Interviewer: The target is the FAD-binding FR-type domain of Bacillus cereus flavohemoprotein.

Target sequence: KDFRNFVVVKKVKESDVITSFYLKPEDGGKVSSFIPGQYVTVQINIEGETYTHNRQYSLSDAPGKEYYRISVKKEKGVDTPDGKVSNYLHDHVKEGDMLPVSAPAGDFVLN

Starting minibinder: QRRLIGAVAVRFNDNGKTAFMELLRDRKTGELFVKPLDINAKDKEPKPVEILAAAANAATVRFEGREVTIIKINSD

Structure prediction before any mutation:
Amino acid sequence: KDFRNFVVVKKVKESDVITSFYLKPEDGGKVSSFIPGQYVTVQINIEGETYTHNRQYSLSDAPGKEYYRISVKKEKGVDTPDGKVSNYLHDHVKEGDMLPVSAPAGDFVLN
Amino acid sequence: QRRLIGAVAVRFNDNGKTAFMELLRDRKTGELFVKPLDINAKDKEPKPVEILAAAANAATVRFEGREVTIIKINSD
Repeated sequence: KDFRNFVVVKKVKESDVITSFYLKPEDGGKVSSFIPGQYVTVQINIEGETYTHNRQYSLSDAPGKEYYRISVKKEKGVDTPDGKVSNYLHDHVKEGDMLPVSAPAGDFVLN
Repeated sequence: QRRLIGAVAVRFNDNGKTAFMELLRDRKTGELFVKPLDINAKDKEPKPVEILAAAANAATVRFEGREVTIIKINSD
């Protein structure tokens, strides 16, 4: 599975717990098409750690744009280390930063 | 009694704007509701949504007379 470098071109606080990240390919190329409800895998390297975190985030904007938007809910007070990545994205990832991002995948159905 | 399903992006097809909300389901009737996550929202009451079409990856619903797409937001 290949990751492509994306730049965070816009960061928007949507609520107390949700922040959106607008991502464009670093190489200036087009993004792959997707179906609403699909997700991308984002690779996160936290400074001071030797291992890479991979997390899946739904694509929250419409298909057909020249960017992807992911919207990340901040996990606070949870029992697992998984909240570490969502908090890192909220607190430390800025406009201009680069993140490796996979092609869209998956399906998601409301129950 | 309504159960919280999770956070969702509600994309308004007519103008392309997105609102971020909590999706709720009434445990007895199965009816779905959305409630704004923005604490500054003018009206914070849960409002019903009506399923128009459901697919493996998305749902189209009627919300306040508008056709919208609902996308579940991952928490991690």

All structures and effects on binding here are computed predictions, not measurements.

The first trial changes binder threonine 60 to leucine. What happens?

Designer: Predicted binding is much stronger, and this becomes the working design. On its strand, Thr60 has no steady target contact, and leucine only grazes target Leu110. However, binder Ala55 and Ala58 now rest against Leu110, so the benefit may come from a better nonpolar patch around it.

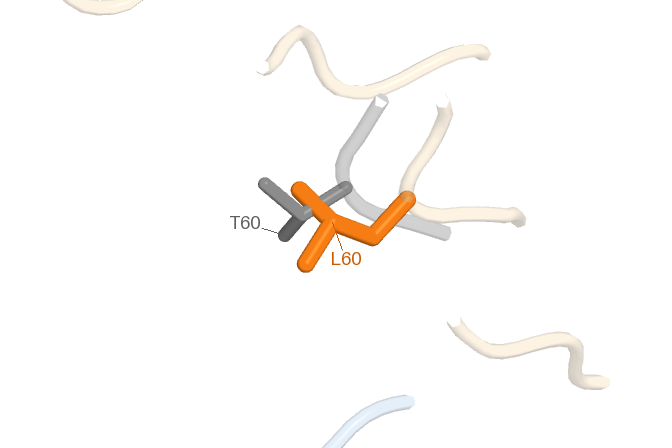
Threonine 60 to leucine, with the old side chain gray and the new one orange; target residues, blue in other close-ups, are too distant to draw. The close-ups each come from a single predicted structure, whose polar contacts are dashed; the description keeps to bonds found in a majority of the models.

Interviewer: What about alanine 9 to serine, in the binder's first strand?

Designer: The edit is predicted to be neutral, so alanine stays. Either residue just brushes target Ser60. Elsewhere, binder Asn74 gains hydrogen bonds while binder Lys72 loses its bond to target Ser58, changes that may offset each other.

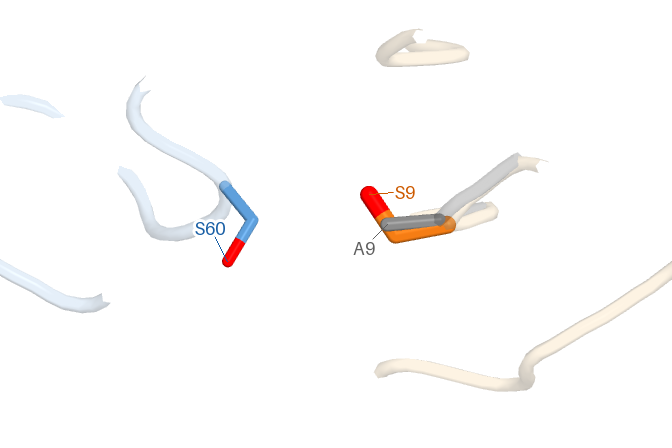
Alanine 9 to serine, beside target Ser60.

Interviewer: And alanine 53 to leucine, in the fourth strand?

Designer: Computed binding is about the same, and the edit is set aside. Leucine turns a glancing contact with target Leu110 into real packing, but extra contact from this position apparently adds little.

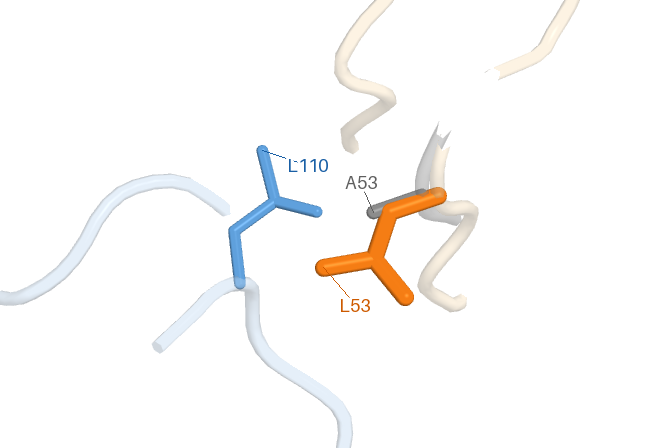
Alanine 53 to leucine, beside target Leu110.

Interviewer: In the nearby binder loop, what does alanine 55 to glycine do?

Designer: It is predicted to weaken binding. Alanine sits against target Val109 and Leu110, whereas glycine only skims them and Phe108. Removing the methyl group probably costs nonpolar contact and may loosen the loop.

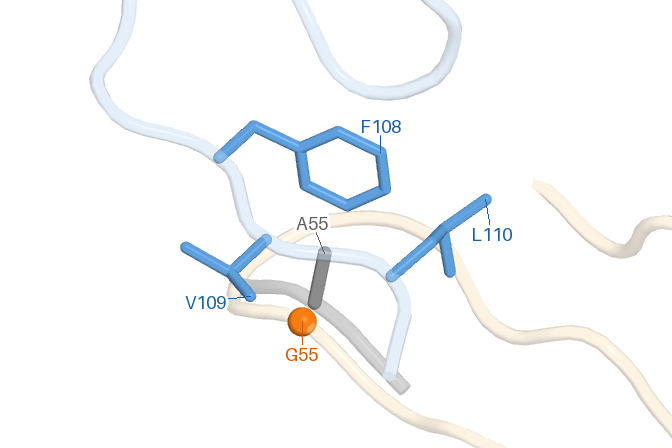
Alanine 55 to glycine, with target Phe108, Val109 and Leu110.

Interviewer: And alanine 55 to methionine?

Designer: Computed binding goes down sharply, so Ala55 stays. Methionine reaches target Phe108 and Leu110, but binder Ala56 loses its backbone hydrogen bond with Phe108, and binder Ala58 comes off Leu110. The long side chain seems to displace its neighbors.

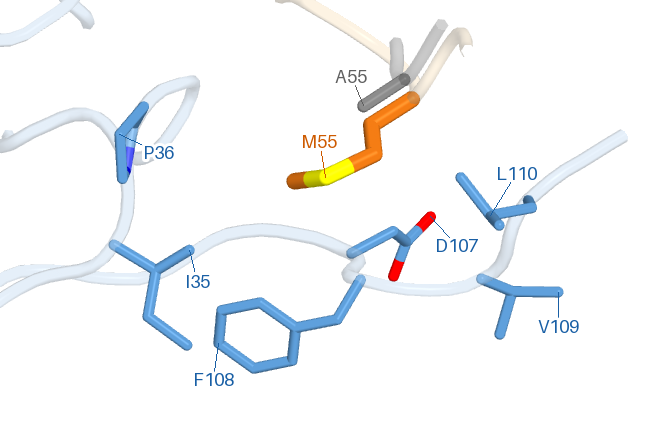
Alanine 55 to methionine, with target residues including Pro36, Phe108, Val109 and Leu110.

Interviewer: How does leucine 37 to isoleucine fare, in another binder loop?

Designer: It gives a better predicted binder, which becomes the working design. The side chain shifts from target Ile18 to Ser15. Binder Ile73 also meets target Lys73, and binder Asn74 gains hydrogen bonds to the target backbone at Ser58 and Lys73. Branching closer to the backbone may help the wider interface settle.

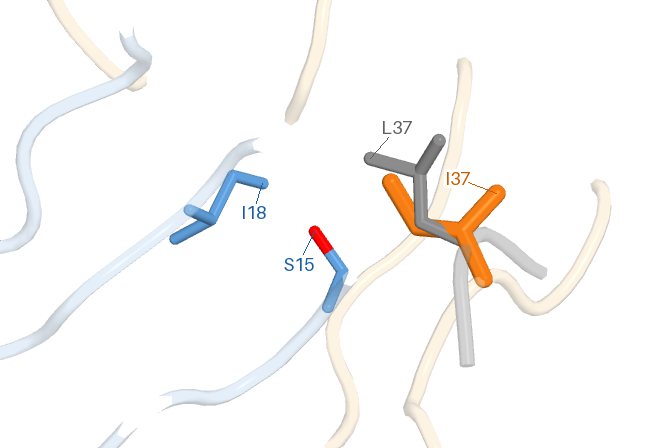
Leucine 37 to isoleucine, with target Ser15 and Ile18.

Interviewer: At the binder's C-terminus, what about aspartate 76 to methionine?

Designer: Predicted binding is much weaker. Aspartate lightly touches target Arg55, Gln56, Tyr57 and Ser86, while methionine grazes only Gln56, and binder Ile39 and Asn74 lose contacts. A negative charge may suit the area around target Arg55, though such light contacts hardly explain so large a drop.

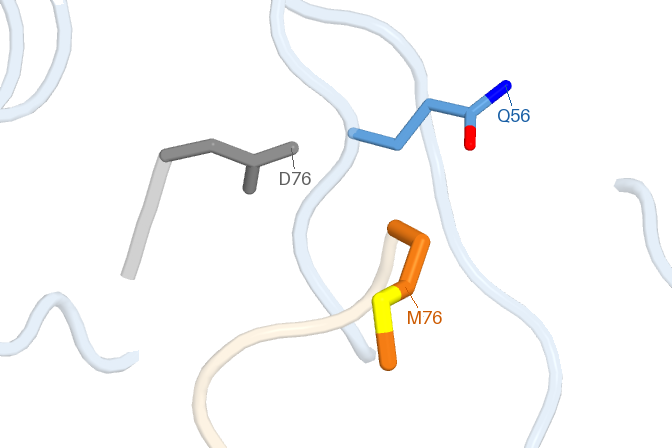
Aspartate 76 to methionine, near target Gln56, with the old binder laid onto the new pose.

Interviewer: What follows from alanine 58 to glycine, in the binder's fifth strand?

Designer: The edit is predicted to be strongly deleterious. Packing against target Leu110 gives way to a faint touch on Phe108. Binder Ala55 also leaves Leu110, and binder Ala56 loses its backbone bond with Phe108. Glycine's flexibility may unsettle the whole segment.

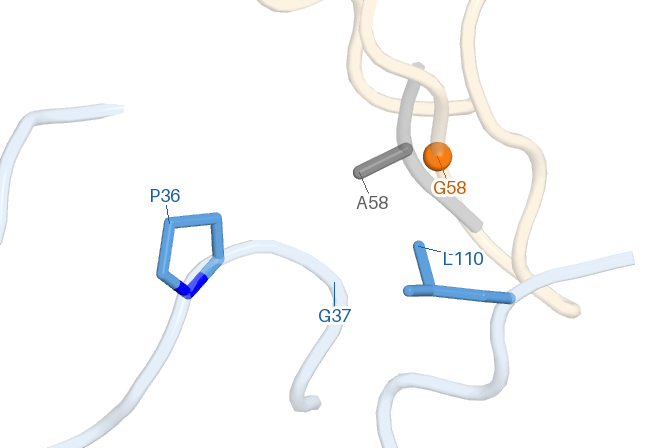
Alanine 58 to glycine, with target Pro36, Gly37 and Leu110.

Interviewer: And threonine 69 to phenylalanine, in the sixth strand?

Designer: Computed binding falls steeply. Threonine only brushes target Pro36 and Leu110, and the ring does lie against Pro36. But binder Ala55 loses target Val109, and binder Ile39 loses target Lys13 and Glu14. The added bulk may shift how the binder sits.

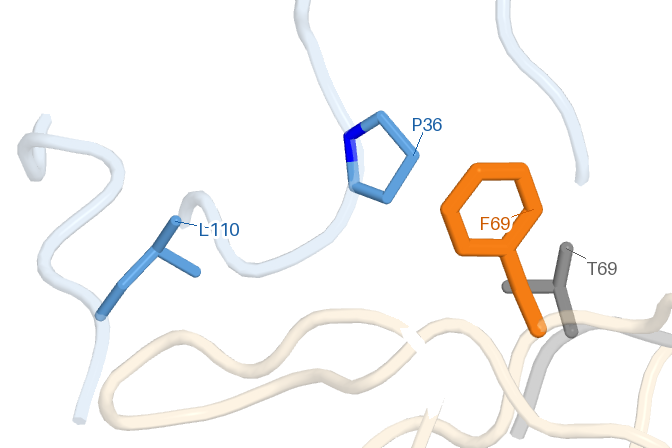
Threonine 69 to phenylalanine, with target Pro36 and Leu110.

Interviewer: What does alanine 58 to methionine do?

Designer: It makes a far poorer predicted binder. Methionine trades target Leu110 for Pro36, Gly37 and Phe108. Farther away, binder Ile37 slips off target Ser15, and binder Ile39 again loses its hold. Accommodating the larger residue appears to cost contacts elsewhere.

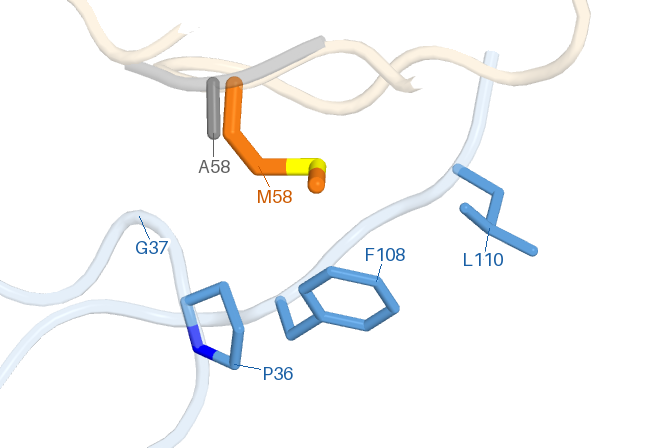
Alanine 58 to methionine, with target Pro36, Gly37, Phe108 and Leu110.

Interviewer: And alanine 58 to tyrosine?

Designer: This is predicted to weaken binding greatly, so Ala58 remains. Tyrosine keeps target Leu110 and adds Pro36 and Gly37, but binder Ala55 loses its packing and binder Ala56 its backbone bond. Together with glycine and methionine, this suggests a space that suits a methyl group and cannot easily take a large side chain.

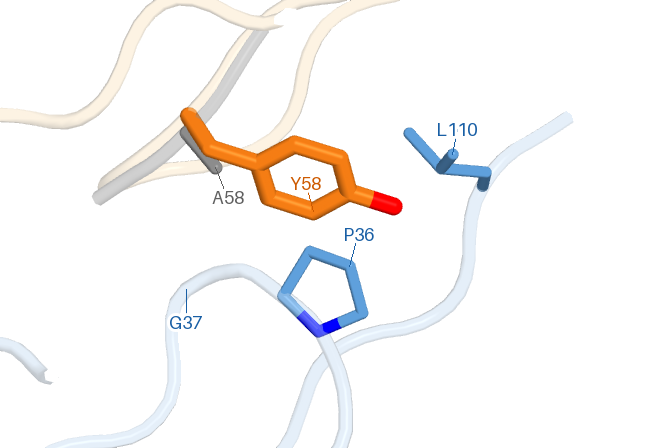
Alanine 58 to tyrosine, with target Pro36, Gly37 and Leu110.

Interviewer: In the binder's second strand, what about phenylalanine 20 to arginine?

Designer: Predicted binding is far weaker. The ring lies against target Glu14 and Ile18, whereas the arginine variant cannot be placed reliably, leaving its contacts unknown. Despite the nearby glutamate, this site seems to prefer nonpolar packing to a positive charge.

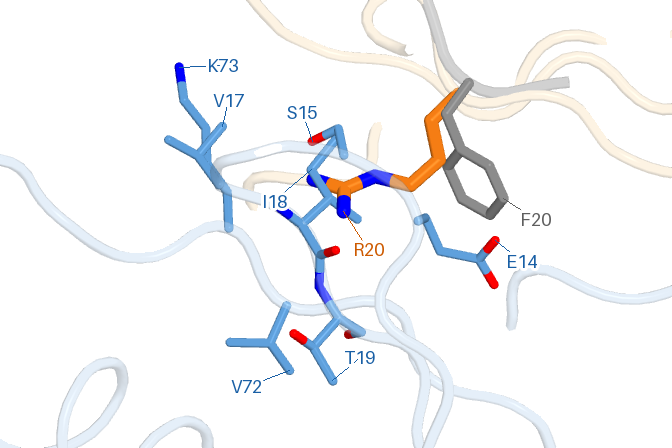
Phenylalanine 20 to arginine, with the variant laid onto the earlier pose near target residues including Glu14, Ile18 and Lys73.

Interviewer: How about isoleucine 73 to alanine, in the binder's tail?

Designer: Computed binding goes down a long way. Isoleucine nestles against target Ile18, Ser71, Val72 and Lys73, while alanine scarcely reaches Ile18 and Ser71. Binder Ile39 and Ser75 lose contacts too, suggesting that the larger side chain anchors this region.

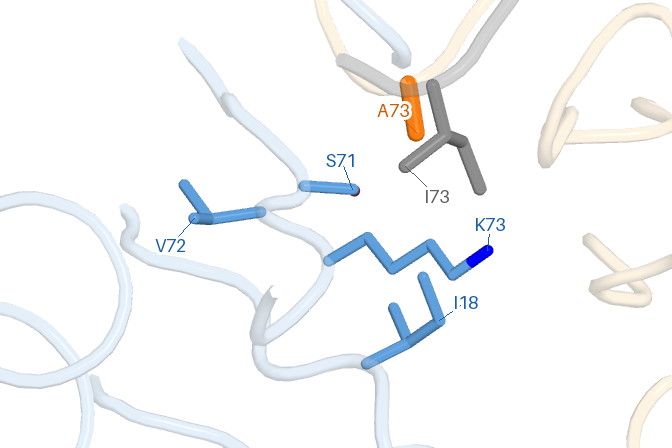
Isoleucine 73 to alanine, with target Ile18, Ser71, Val72 and Lys73.

Interviewer: And isoleucine 39 to lysine, in a binder loop?

Designer: That is predicted to be deleterious, and the working design stays as it is. Isoleucine rests on target Lys13, Glu14 and Ser15, with a backbone hydrogen bond to Glu14. Lysine exchanges these for a salt bridge with target Asp16, which apparently does not repay the loss.

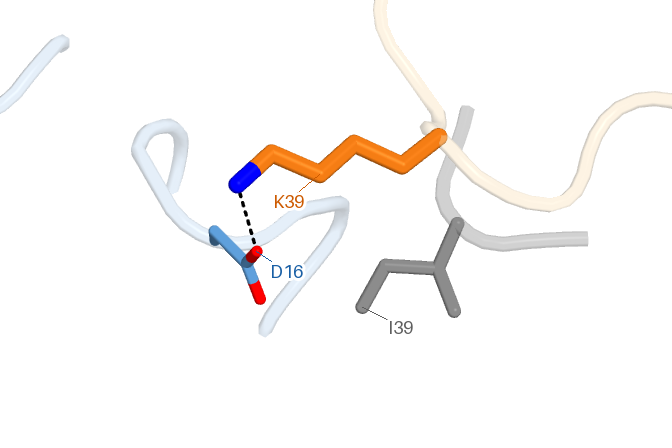
Isoleucine 39 to lysine, near target Asp16, with the old binder laid onto the new pose.

Interviewer: What happens with arginine 11 to asparagine, in the binder's first strand?

Designer: Computed binding goes up, and the edit joins the working design. Arginine lies against target Asp61 and Ala62. Asparagine keeps the Asp61 contact and forms hydrogen bonds to target Arg69 and the backbone of target Ser60. Its short amide can both donate and accept hydrogen bonds, and probably suits Arg69 better than another positive charge does.

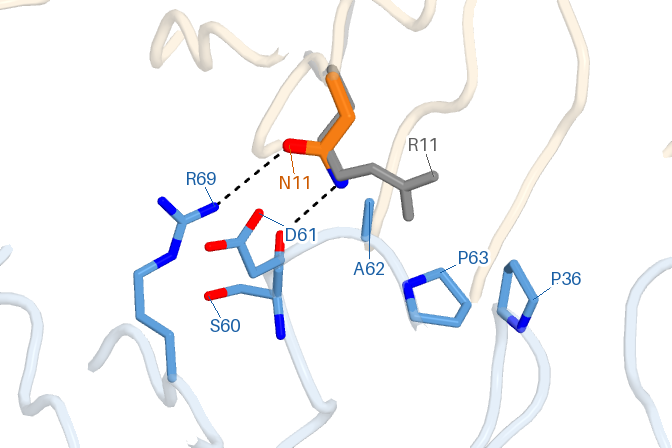
Arginine 11 to asparagine, with target residues including Ser60, Asp61, Ala62 and Arg69.

Interviewer: And binder phenylalanine 20 to serine?

Designer: The result is a much poorer predicted binder, so Phe20 stays. The ring now covers target Glu14, Ile18 and Ser71, while the serine variant has no dependable modelled position. Since long and short polar replacements both fare badly, the ring's broad nonpolar surface is probably what matters.

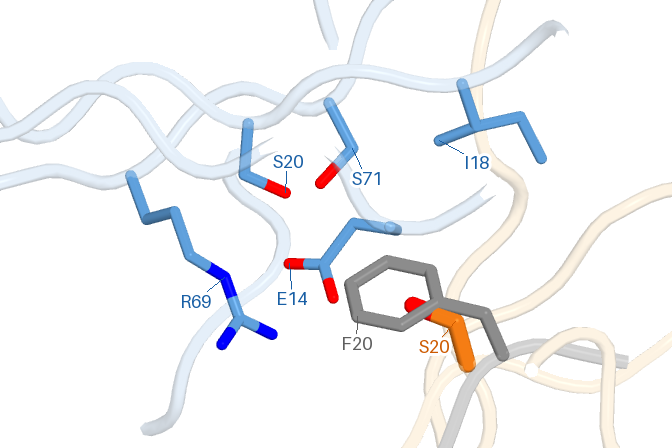
Phenylalanine 20 to serine, with target residues including Glu14, Ile18 and Ser71.

Interviewer: What about aspartate 38 to glycine, between the binder's loop isoleucines?

Designer: Predicted binding is essentially unchanged, and the edit is not kept. Both residues only skim target Glu14. Binder Asn57 loses a hydrogen bond to the backbone of target Gly37, at no evident cost.

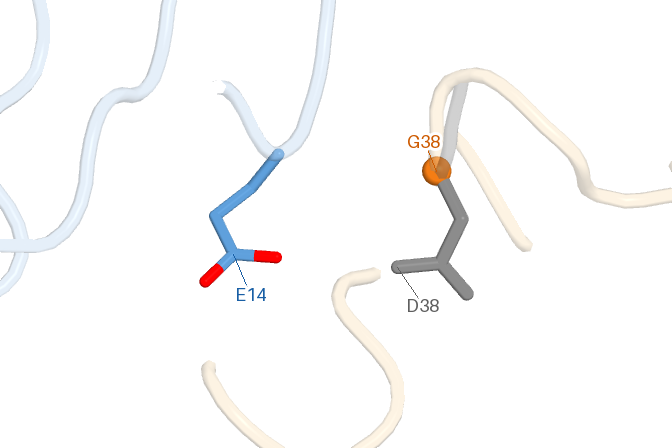
Aspartate 38 to glycine, beside target Glu14.

Interviewer: And aspartate 38 to serine?

Designer: This is also predicted to be neutral, so aspartate remains. Serine makes the same faint contact with target Glu14, and binder Asn57 loses the same bond. The side chain at position 38 seems to contribute little.

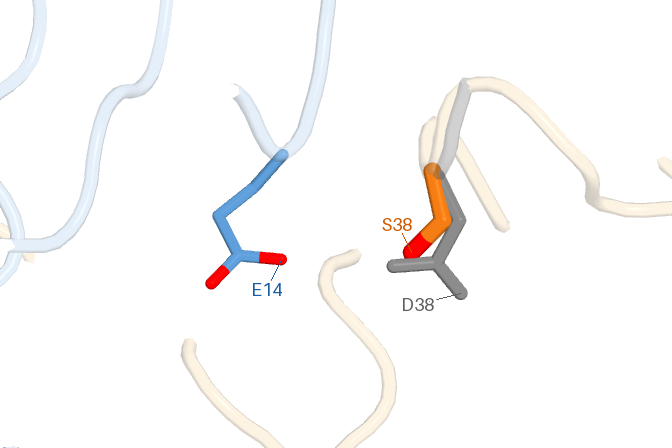
Aspartate 38 to serine, beside target Glu14.

Interviewer: How does binder alanine 55 to valine fare?

Designer: Computed binding holds about level, and alanine is retained. Valine keeps target Val109 and Leu110 and adds Phe108, while binder Asn57 and Lys72 lose hydrogen bonds. Set beside glycine and methionine, this suggests the site suits a compact nonpolar side chain.

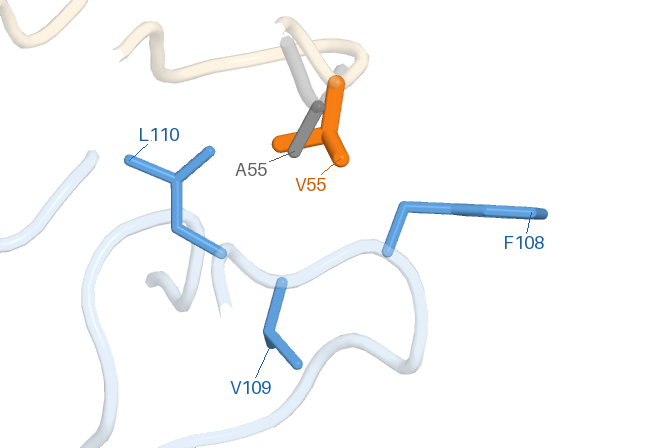
Alanine 55 to valine, with target Phe108, Val109 and Leu110.

Interviewer: Which design is best overall?

Designer: The one combining threonine 60 to leucine, leucine 37 to isoleucine and arginine 11 to asparagine. Its predicted binding is much stronger than the starting design's, and its interface is modelled with confidence.

Final sequence: QRRLIGAVAVNFNDNGKTAFMELLRDRKTGELFVKPIDINAKDKEPKPVEILAAAANAALVRFEGREVTIIKINSD

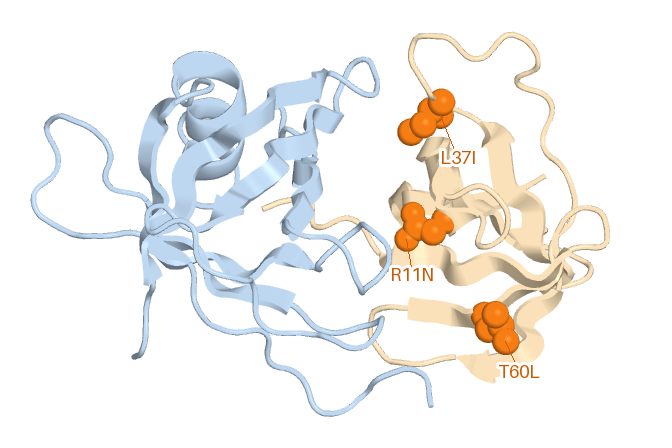
The final complex, with the target pale blue, the binder pale orange and side chains that differ from the start as orange spheres.

Interviewer: What does this target want from a binder?

Designer: The predictions favor substantial nonpolar side chains around target Ile18 and Ser71, supplied by binder Phe20 and Ile73, with binder Ile37 and Ile39 along target Lys13 to Ser15. Around target Leu110, they favor leucine at binder position 60, alanine at 58, and alanine or valine at 55. Those compact residues probably let binder Ala56 keep its backbone bond with target Phe108.

Among polar contacts, they favor asparagine at binder position 11, facing target Ser60 and Arg69, and aspartate over methionine at 76, which forms a salt bridge with target Arg55 in the final model. Binder Thr18, Asn57, Lys72, Asn74 and Ser75 also supply hydrogen bonds, though no trial edits them.

The predictions argue against glycine or methionine at binder positions 55 and 58, aromatic bulk at 58 or 69, polar replacements at 20 or 39, and trimming 73 to alanine. A new local contact tends not to improve computed binding when established packing and backbone hydrogen bonds are lost with it.